The starting design is an 83-residue helical minibinder aimed at the Activator of Hsp90 ATPase homologue 1/2-like C-terminal domain-containing protein from Planctobacterium marinum. Every structure here is computed, and every verdict on binding is inferred from those structures, not measured.

Target: MLHFALEGTFNDNVDNLFSAWHEPKKLINWFNLNDLVIGQIMSDFRVGGKFRFHLYDVAGESHILMGEYMDIQPNTRLQFSWQWVGEPHLSEVEVLFDDVDARTTNIQLIHSGFDDEEDKVLHHQAWLGCLDRLVLASR

Starting design: SLNVKLTKEEVEAKLKLAEKLLELGKKDPVVALSVIFEVGYLLYFVKRNIPEEEKEEILKKAKKIFPNAEEILKEYEKKVEEQ

Here is the predicted structure of the unmutated complex.
Amino acid sequence: MLHFALEGTFNDNVDNLFSAWHEPKKLINWFNLNDLVIGQIMSDFRVGGKFRFHLYDVAGESHILMGEYMDIQPNTRLQFSWQWVGEPHLSEVEVLFDDVDARTTNIQLIHSGFDDEEDKVLHHQAWLGCLDRLVLASR
Amino acid sequence: SLNVKLTKEEVEAKLKLAEKLLELGKKDPVVALSVIFEVGYLLYFVKRNIPEEEKEEILKKAKKIFPNAEEILKEYEKKVEEQ
Repeated sequence: MLHFALEGTFNDNVDNLFSAWHEPKKLINWFNLNDLVIGQIMSDFRVGGKFRFHLYDVAGESHILMGEYMDIQPNTRLQFSWQWVGEPHLSEVEVLFDDVDARTTNIQLIHSGFDDEEDKVLHHQAWLGCLDRLVLASR
Repeated sequence: SLNVKLTKEEVEAKLKLAEKLLELGKKDPVVALSVIFEVGYLLYFVKRNIPEEEKEEILKKAKKIFPNAEEILKEYEKKVEEQ
């Protein structure tokens, strides 16, 4: 199974950055994937809880990203599954938060479980753009 | 560090996408907010990354699509610029 890892340094404290990954009012600031813009967010933020994010294309069609939270360690680690509704493939995301200091957090993202190189490359590009929005919008 | 690169043409295409998505936002305030943040991101990207010669054309097109584009950019700048 194929994977990639990304790492970024963010000018914000770890509590703000960790909450940006699960609070709907924060997610709308940064969680856009390629040409898809996030709209409705449903999230049961607990281990075993599920999320569904509605992302919209220009035709007005909803692409639903769903997953399950597999691990939640406050301000340290998130792990969740990743599946597009209507597609059979399921992958996994791990996000590691490193509390460097009161103004700086390092984030490492690992997306694993791809069985196709093209799909991996598309998701890699999507995450790069998505995290760039987080870097620019985080405090 | 992340290294996102968008050409003038890609930014213009994304602004047109945002225009179409804003139509959806008339029915859903969450989508409207997401589109506004996306426009803010694109305008800030232009300010920081697009060559000066091309910048004016993009900003002119953005103002035609979003009459309050300058306000959107200013609010986005407040959000991304630290104290």

The binder's first helix lays L17, K20, L21 and L24 across the target's D35, V37 and Y56–G60 stretch, with binder K14 forming a salt bridge to D35. Along the second helix, binder L33 and F37 rest on target I28, and S34 hydrogen-bonds to the backbone of target I38. Further on, binder E38, Y41 and Y44 meet the target helix bearing D132, R133 and L136, which the binder's N-terminal loop and fourth helix also reach.

Swaps are numbered on the binder. Each mutant is built on and compared with the parent sequence, meaning the best design so far.

The binder carrying Y41Q is predicted to underperform the parent sequence by a wide margin. Y41 hydrogen-bonds to target D132 and lies against D132, R133 and L136, while the mutant has no reliable pose. Glutamine can still hydrogen-bond, so the tyrosine's reach and broad ring are probably what is missed.

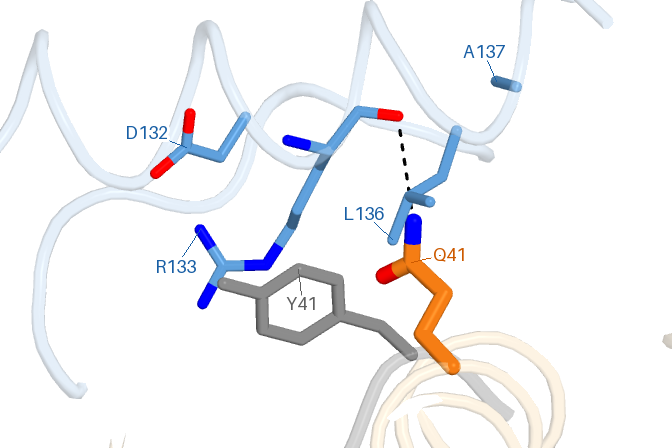
Y41Q beside target D132, R133, L136 and A137, with the old side chain gray, the new one orange and the target's residues blue. Here and below, any dashes link polar atoms that lie close in one sampled model; a bond that most other predictions lack is treated as absent in the text.

Checked in silico, K14Y/K79P/E82W looks like a major downgrade, with no dependable placement on the target. In the parent, K14 pairs with target D35, K79 contacts target N29 and R139, and E82 grazes R139. Losing the charge, putting proline in a helix or adding a bulky tryptophan could each be responsible.

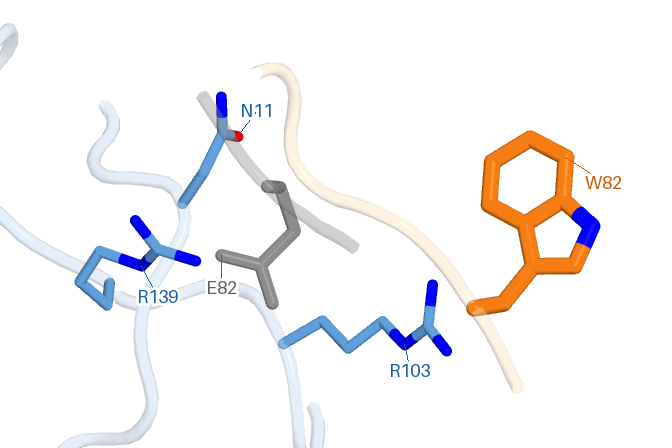
E82W near target N11, R103 and R139, with the mutant laid onto the parent's pose.

The predicted affinity of L2N/N3F/D28N comes out ahead, and this becomes the parent sequence. N3 had no lasting contact, but F3 settles against target F10, L128, L131, D132 and V135. Binder N2 gives up the leucine's hold on L131, and N28 only brushes target G39 and Y56. An aromatic ring covering a largely hydrophobic patch is the likeliest source of the gain, though the swaps arrive together.

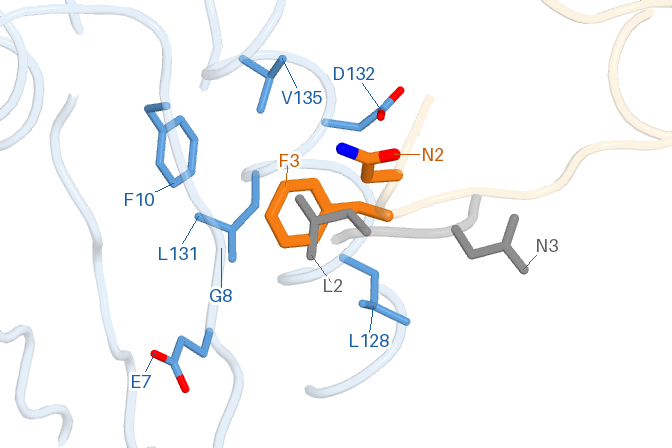
N3F and L2N with target E7, G8, F10, L128, L131, D132 and V135.

In a word, the prediction for L17W/K20F/Q83M is worse, and by a lot. W17 adds target V37 to the leucine's contacts with D35 and V58, and F20 stays on V58. M83 loses the glutamine's hydrogen bonds to target R139, and binder K14 now sits near the like-charged target R133. The larger rings find little new surface, but the blame cannot be assigned to one swap.

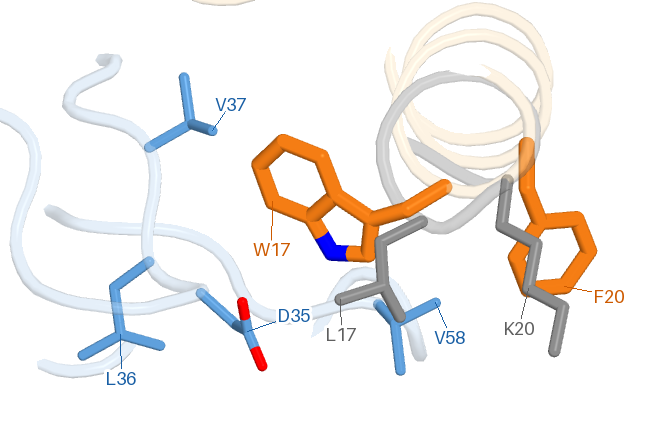
L17W and K20F with target D35, L36, V37 and V58.

The expected effect of V4H/L21Y/V80S on affinity is strongly detrimental. Y21 keeps the leucine's contacts and adds hydrogen bonds to the target backbone at D35, Y56 and V58. H4 trades packing on target L128 and D132 for a backbone hydrogen bond, and S80 leaves target L136 to bond with R139. The new polar contacts may not repay the lost hydrophobic ones.

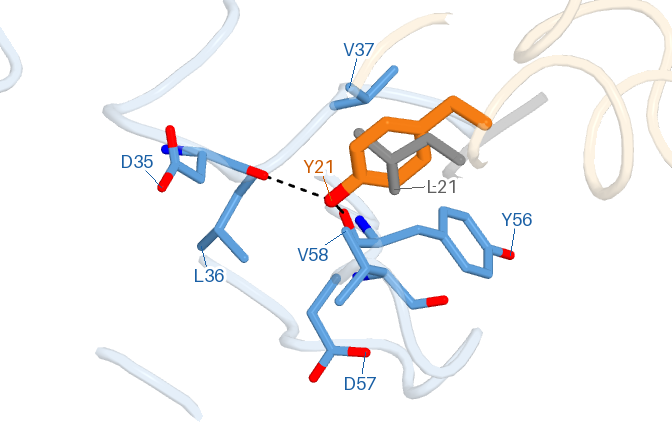
L21Y with target D35, L36, V37, Y56, D57 and V58.

I'd call V30Q/V31Y/L33F/S34Y a heavy loser for predicted binding. The original residues fit against target G39, Y56, I28 and I38 respectively, and the mutant finds no convincing pose. Every swap adds bulk where the second helix runs close to the target, so crowding is a reasonable guess.

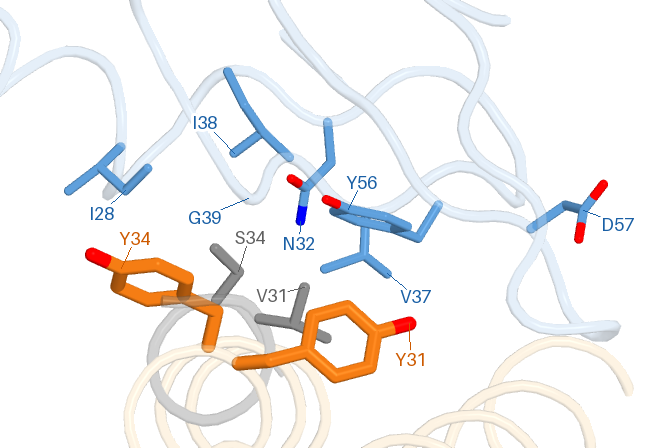
S34Y and V31Y with target I28, N32, V37, I38, G39, Y56 and D57.

With F3R/L24M/L33F/Y76R, the binder is predicted to roughly match the parent sequence, which stays. R3 abandons the hydrophobic patch, F33 loosens on target I28, and R76 skims target N29 instead of L136. Meanwhile M24 adds target V58, and binder V30 picks up target Q40 and Y56. These gains may compensate, but the contacts do not really explain why losing F3 costs so little.

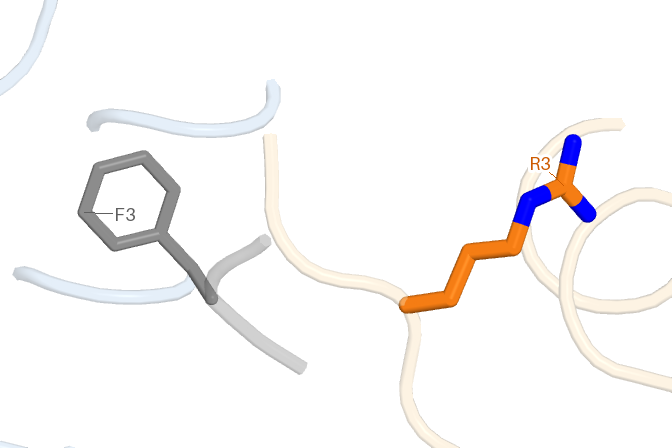
F3R with the parent laid onto the mutant's pose, where no target residue is near enough to draw.

F3V/F37Y/Q83N looks like a downgrade in the model. V3 makes none of the phenylalanine's contacts. Y37 stays on target I28 and N29 and adds a hydrogen bond to N29, while N83 keeps part of the glutamine's hold on target R139. The vacated patch around target L131 is the most obvious loss.

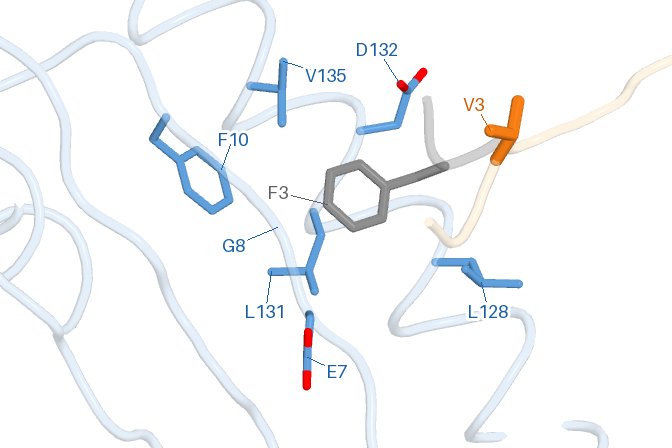
F3V with target E7, G8, F10, L128, L131, D132 and V135.

Set against the parent sequence, the computed affinity of F3A/L21V/G25A/V30D comes out behind. A3 also leaves the patch bare, and V21 keeps target V37 but loses D57 and V58. Binder D30 remains on target G39, and position 25 makes no lasting contact either way. Shortening two hydrophobic side chains plausibly accounts for the drop.

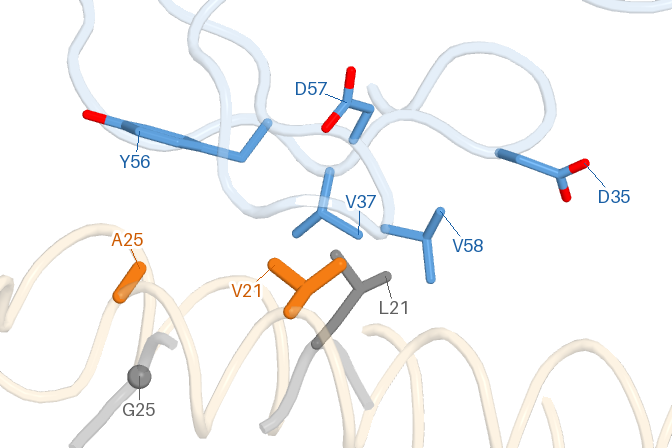
L21V and G25A with target D35, V37, Y56, D57 and V58.

My one-word summary of the prediction for F45K is better, and it is carried forward. F45 only grazed target D132, whereas K45 forms a salt bridge with it, a more natural match for a carboxylate. The binder's N-terminus also engages further: S1 bonds to the backbone of target T9, F3 reaches target E7, and V4 makes a backbone hydrogen bond to D132. This swap stands alone, so the credit is its own.

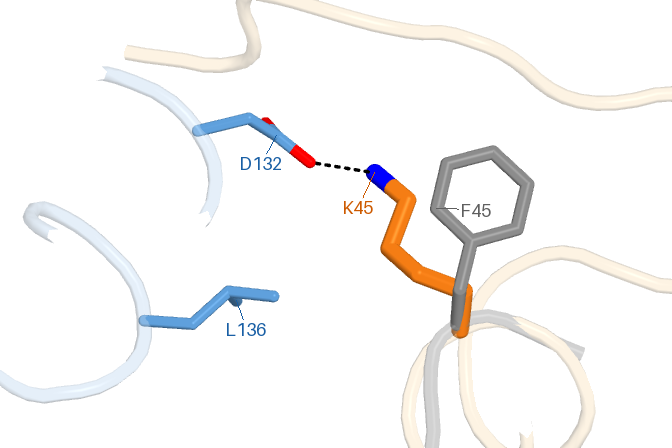
F45K with target D132 and L136.

The modelled effect of V4E/L33E/S34A/F37N on affinity is severely detrimental. E4 loses target L128, and A34 loses the hydrogen bond to target I38. Binder E33 puts a charge against target I28, while N37 bonds to target N29 but no longer covers I28. That isoleucine is left with a polar partner where it had two hydrophobic ones, which is probably costly.

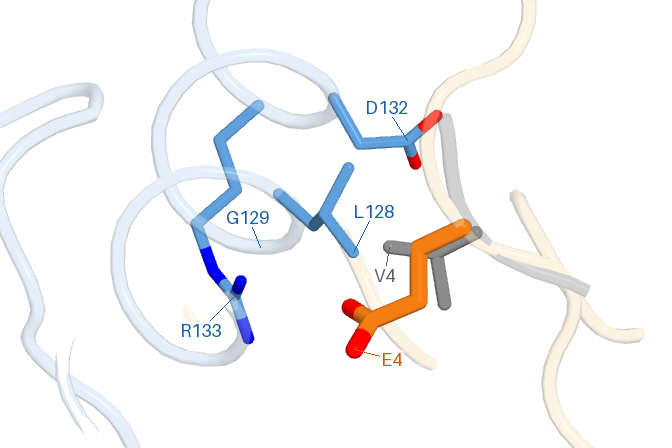
V4E with target L128, G129, D132 and R133.

I'd call V4E/L17S/S34A/Q83N neutral for predicted binding, so the parent stays. E4 and A34 give up target L128 and the I38 hydrogen bond again, S17 retreats from target D35 and V58, and N83 just reaches target R139. Binder K14 regains its bridge to D35, perhaps offsetting this. Since V4E and S34A are tolerated here, suspicion for the previous mutant's fall shifts to L33E and F37N.

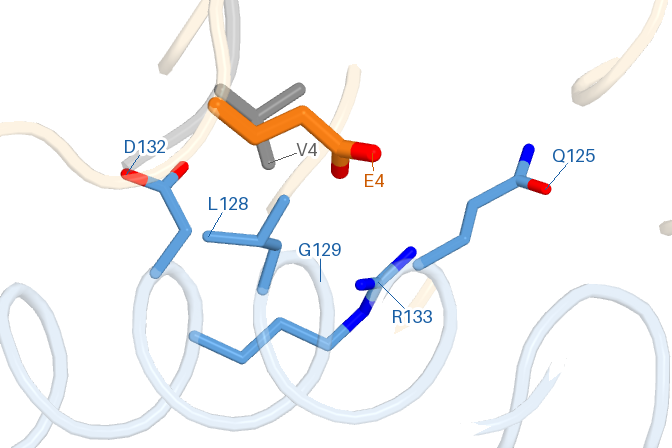
V4E with target Q125, L128, G129, D132 and R133.

The binder carrying L21F is expected to bind about as well as the parent sequence, and the swap is not kept. F21 adds target Y56 to the leucine's V37, D57 and V58. Elsewhere, binder S34 stops packing against target I38 and binder E38 loses its hydrogen bond to target N32. The site seems to have room for a ring without rewarding it.

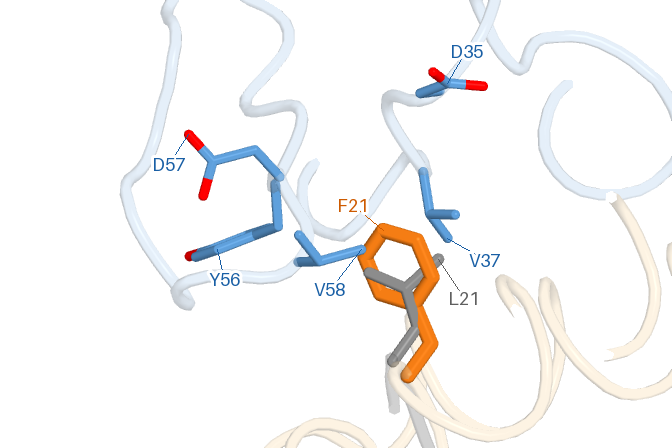
L21F with target D35, V37, Y56, D57 and V58.

In silico, N2Q/E38K/Y41R looks like a steep downgrade, and no trustworthy pose emerges. N2 hardly touched the target, but E38 bonded to target N32 and paired with R133, and Y41 lay on R133 too. Two positive charges facing that arginine would be expected to repel it, on top of losing the tyrosine.

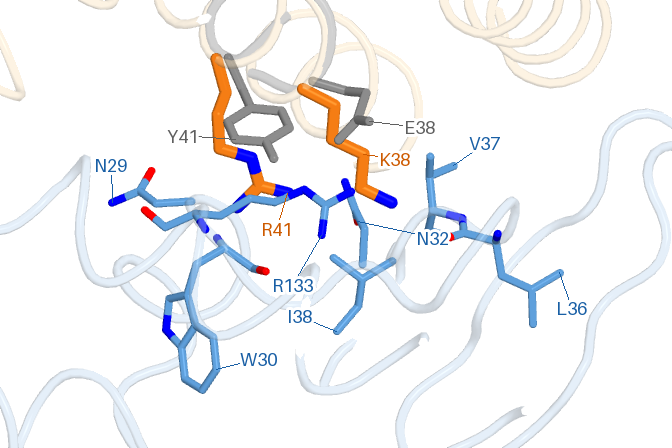
Y41R and E38K near target N29, W30, N32, L36, V37, I38 and R133, with the mutant laid onto the parent's pose.

The predicted affinity of F37Y comes out even, leaving the parent unchanged. The ring still rests on target I28 and N29, and its hydroxyl bonds to N29, perhaps only replacing a bond to water. This points further toward F3V as the problem in F3V/F37Y/Q83N.

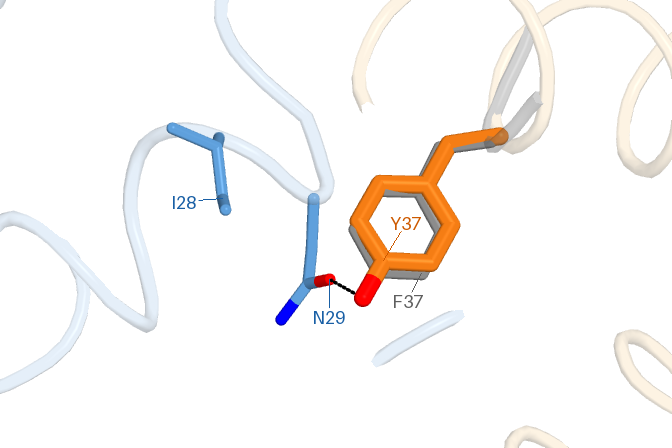
F37Y with target I28 and N29.

Summed up briefly, F3L/E38M/Y41F/E81D is predicted to be much worse. With no reliable pose, the new contacts cannot be read. The swaps remove the ring at position 3, the charge that pairs with target R133 and the hydroxyl that bonds to target D132, and they shorten E81 beside target R139. Keeping an aromatic ring at 41 is not enough in this combination.

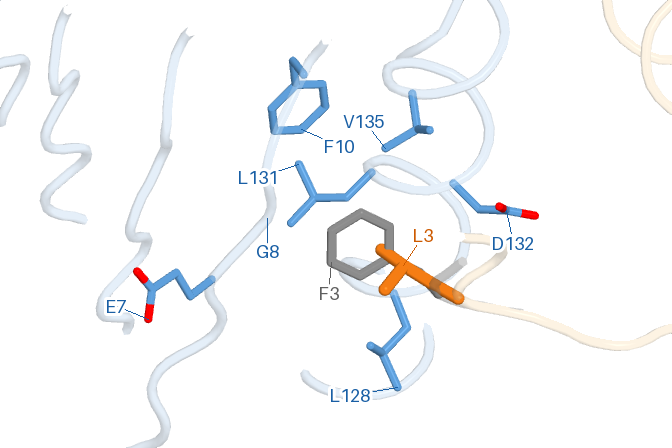
F3L with target E7, G8, F10, L128, L131, D132 and V135.

No effect on affinity is expected from V4E/A13R/L17S, and the parent holds. A13 made no lasting contact, but R13 forms a salt bridge with target D35, as does binder K14. Against that, E4 loses target L128 and sits near the like-charged D132, while S17 only skims target V58. Gains and losses may simply cancel.

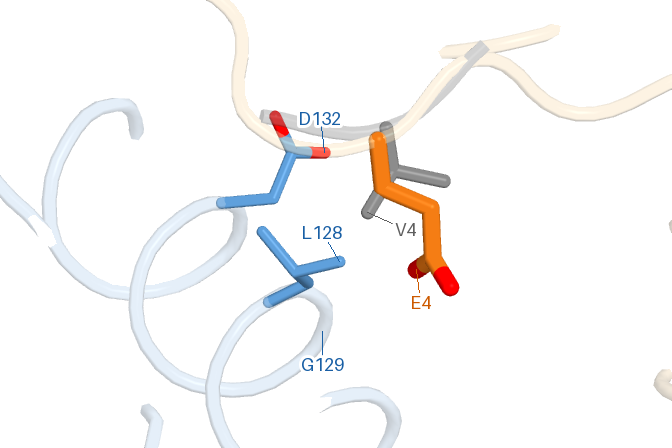
V4E with target L128, G129 and D132.

I'd call F3Y a loser for modelled binding. Y3 hydrogen-bonds to the backbone of target T9 but loses E7, F10 and L128, and the hydrogen bonds from binder S1 and V4 disappear. The hydroxyl appears to pull the ring out of its hydrophobic seat and disturb the neighbouring loop.

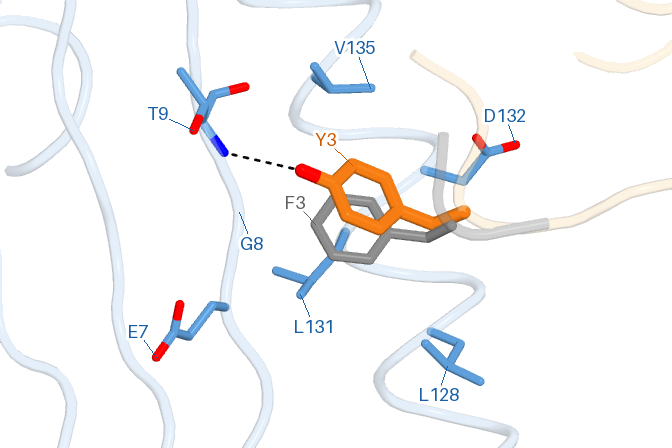
F3Y with target E7, G8, T9, L128, L131, D132 and V135.

With A13R/V30T/S34A/V46A, the binder is predicted to outperform the parent sequence, and all four swaps are kept. R13 and binder K14 both pair with target D35, T30 stays on target G39, and position 46 remains off the interface. A34 gives up the hydrogen bond to target I38, while binder F37 loses target I28 and binder E38 loses target N32. The salt bridges, now without V4E and L17S alongside, are the likeliest benefit, although no mutant isolates A13R.

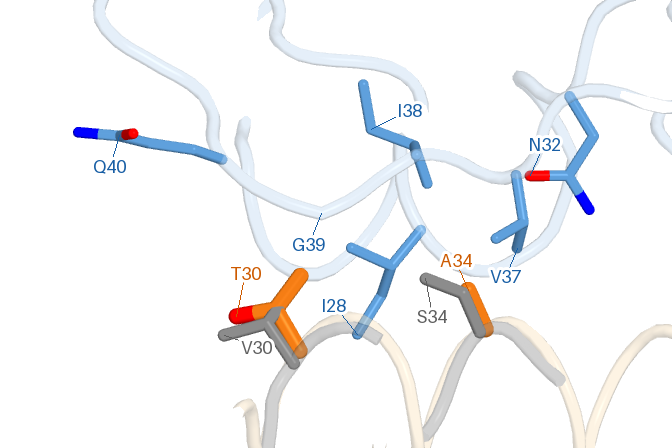
S34A and V30T with target I28, N32, V37, I38, G39 and Q40.

That mutant is the best design overall. It differs from the start by L2N/N3F/A13R/D28N/V30T/S34A/F45K/V46A, has a confidently modelled interface, and is predicted to bind far better.

Final design: SNFVKLTKEEVERKLKLAEKLLELGKKNPTVALAVIFEVGYLLYKAKRNIPEEEKEEILKKAKKIFPNAEEILKEYEKKVEEQ

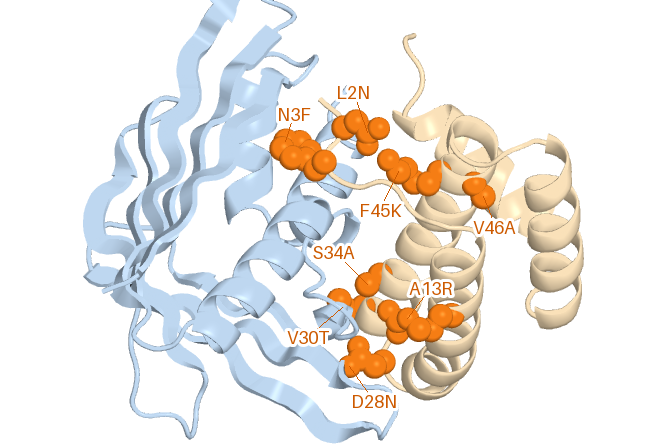
The final complex, with the target pale blue, the binder pale orange and the side chains that differ from the start as orange spheres.

The predictions favor a binder that holds the target's D132–L136 helix with both rings and charges. Keep tyrosine at binder position 41, glutamate at 38 facing target R133, and lysine at 45 facing target D132. Every mutant that changes Y41 fares far worse, though only Y41Q tests it alone. At position 3, phenylalanine best suits the patch around target F10, L128, L131 and V135. Tyrosine does worse, as do the mutants with smaller hydrophobic residues there, while the neutral mutant containing F3R remains unexplained.

Across the rest of the site, the models favor positive side chains at binder positions 13 and 14 beside target D35, leucine or phenylalanine at 21 over target V37 and V58, and hydrophobic residues at 33 and 37 near target I28 and N29, with tyrosine equally acceptable at 37. Compact residues suit 30 and 34. On the weaker evidence of combined swaps, avoid positive charge facing target R133, polar replacements around target I28, and several bulky swaps together along the start of the second helix. An added hydrogen bond is not in itself a predicted gain, especially when it costs hydrophobic contact.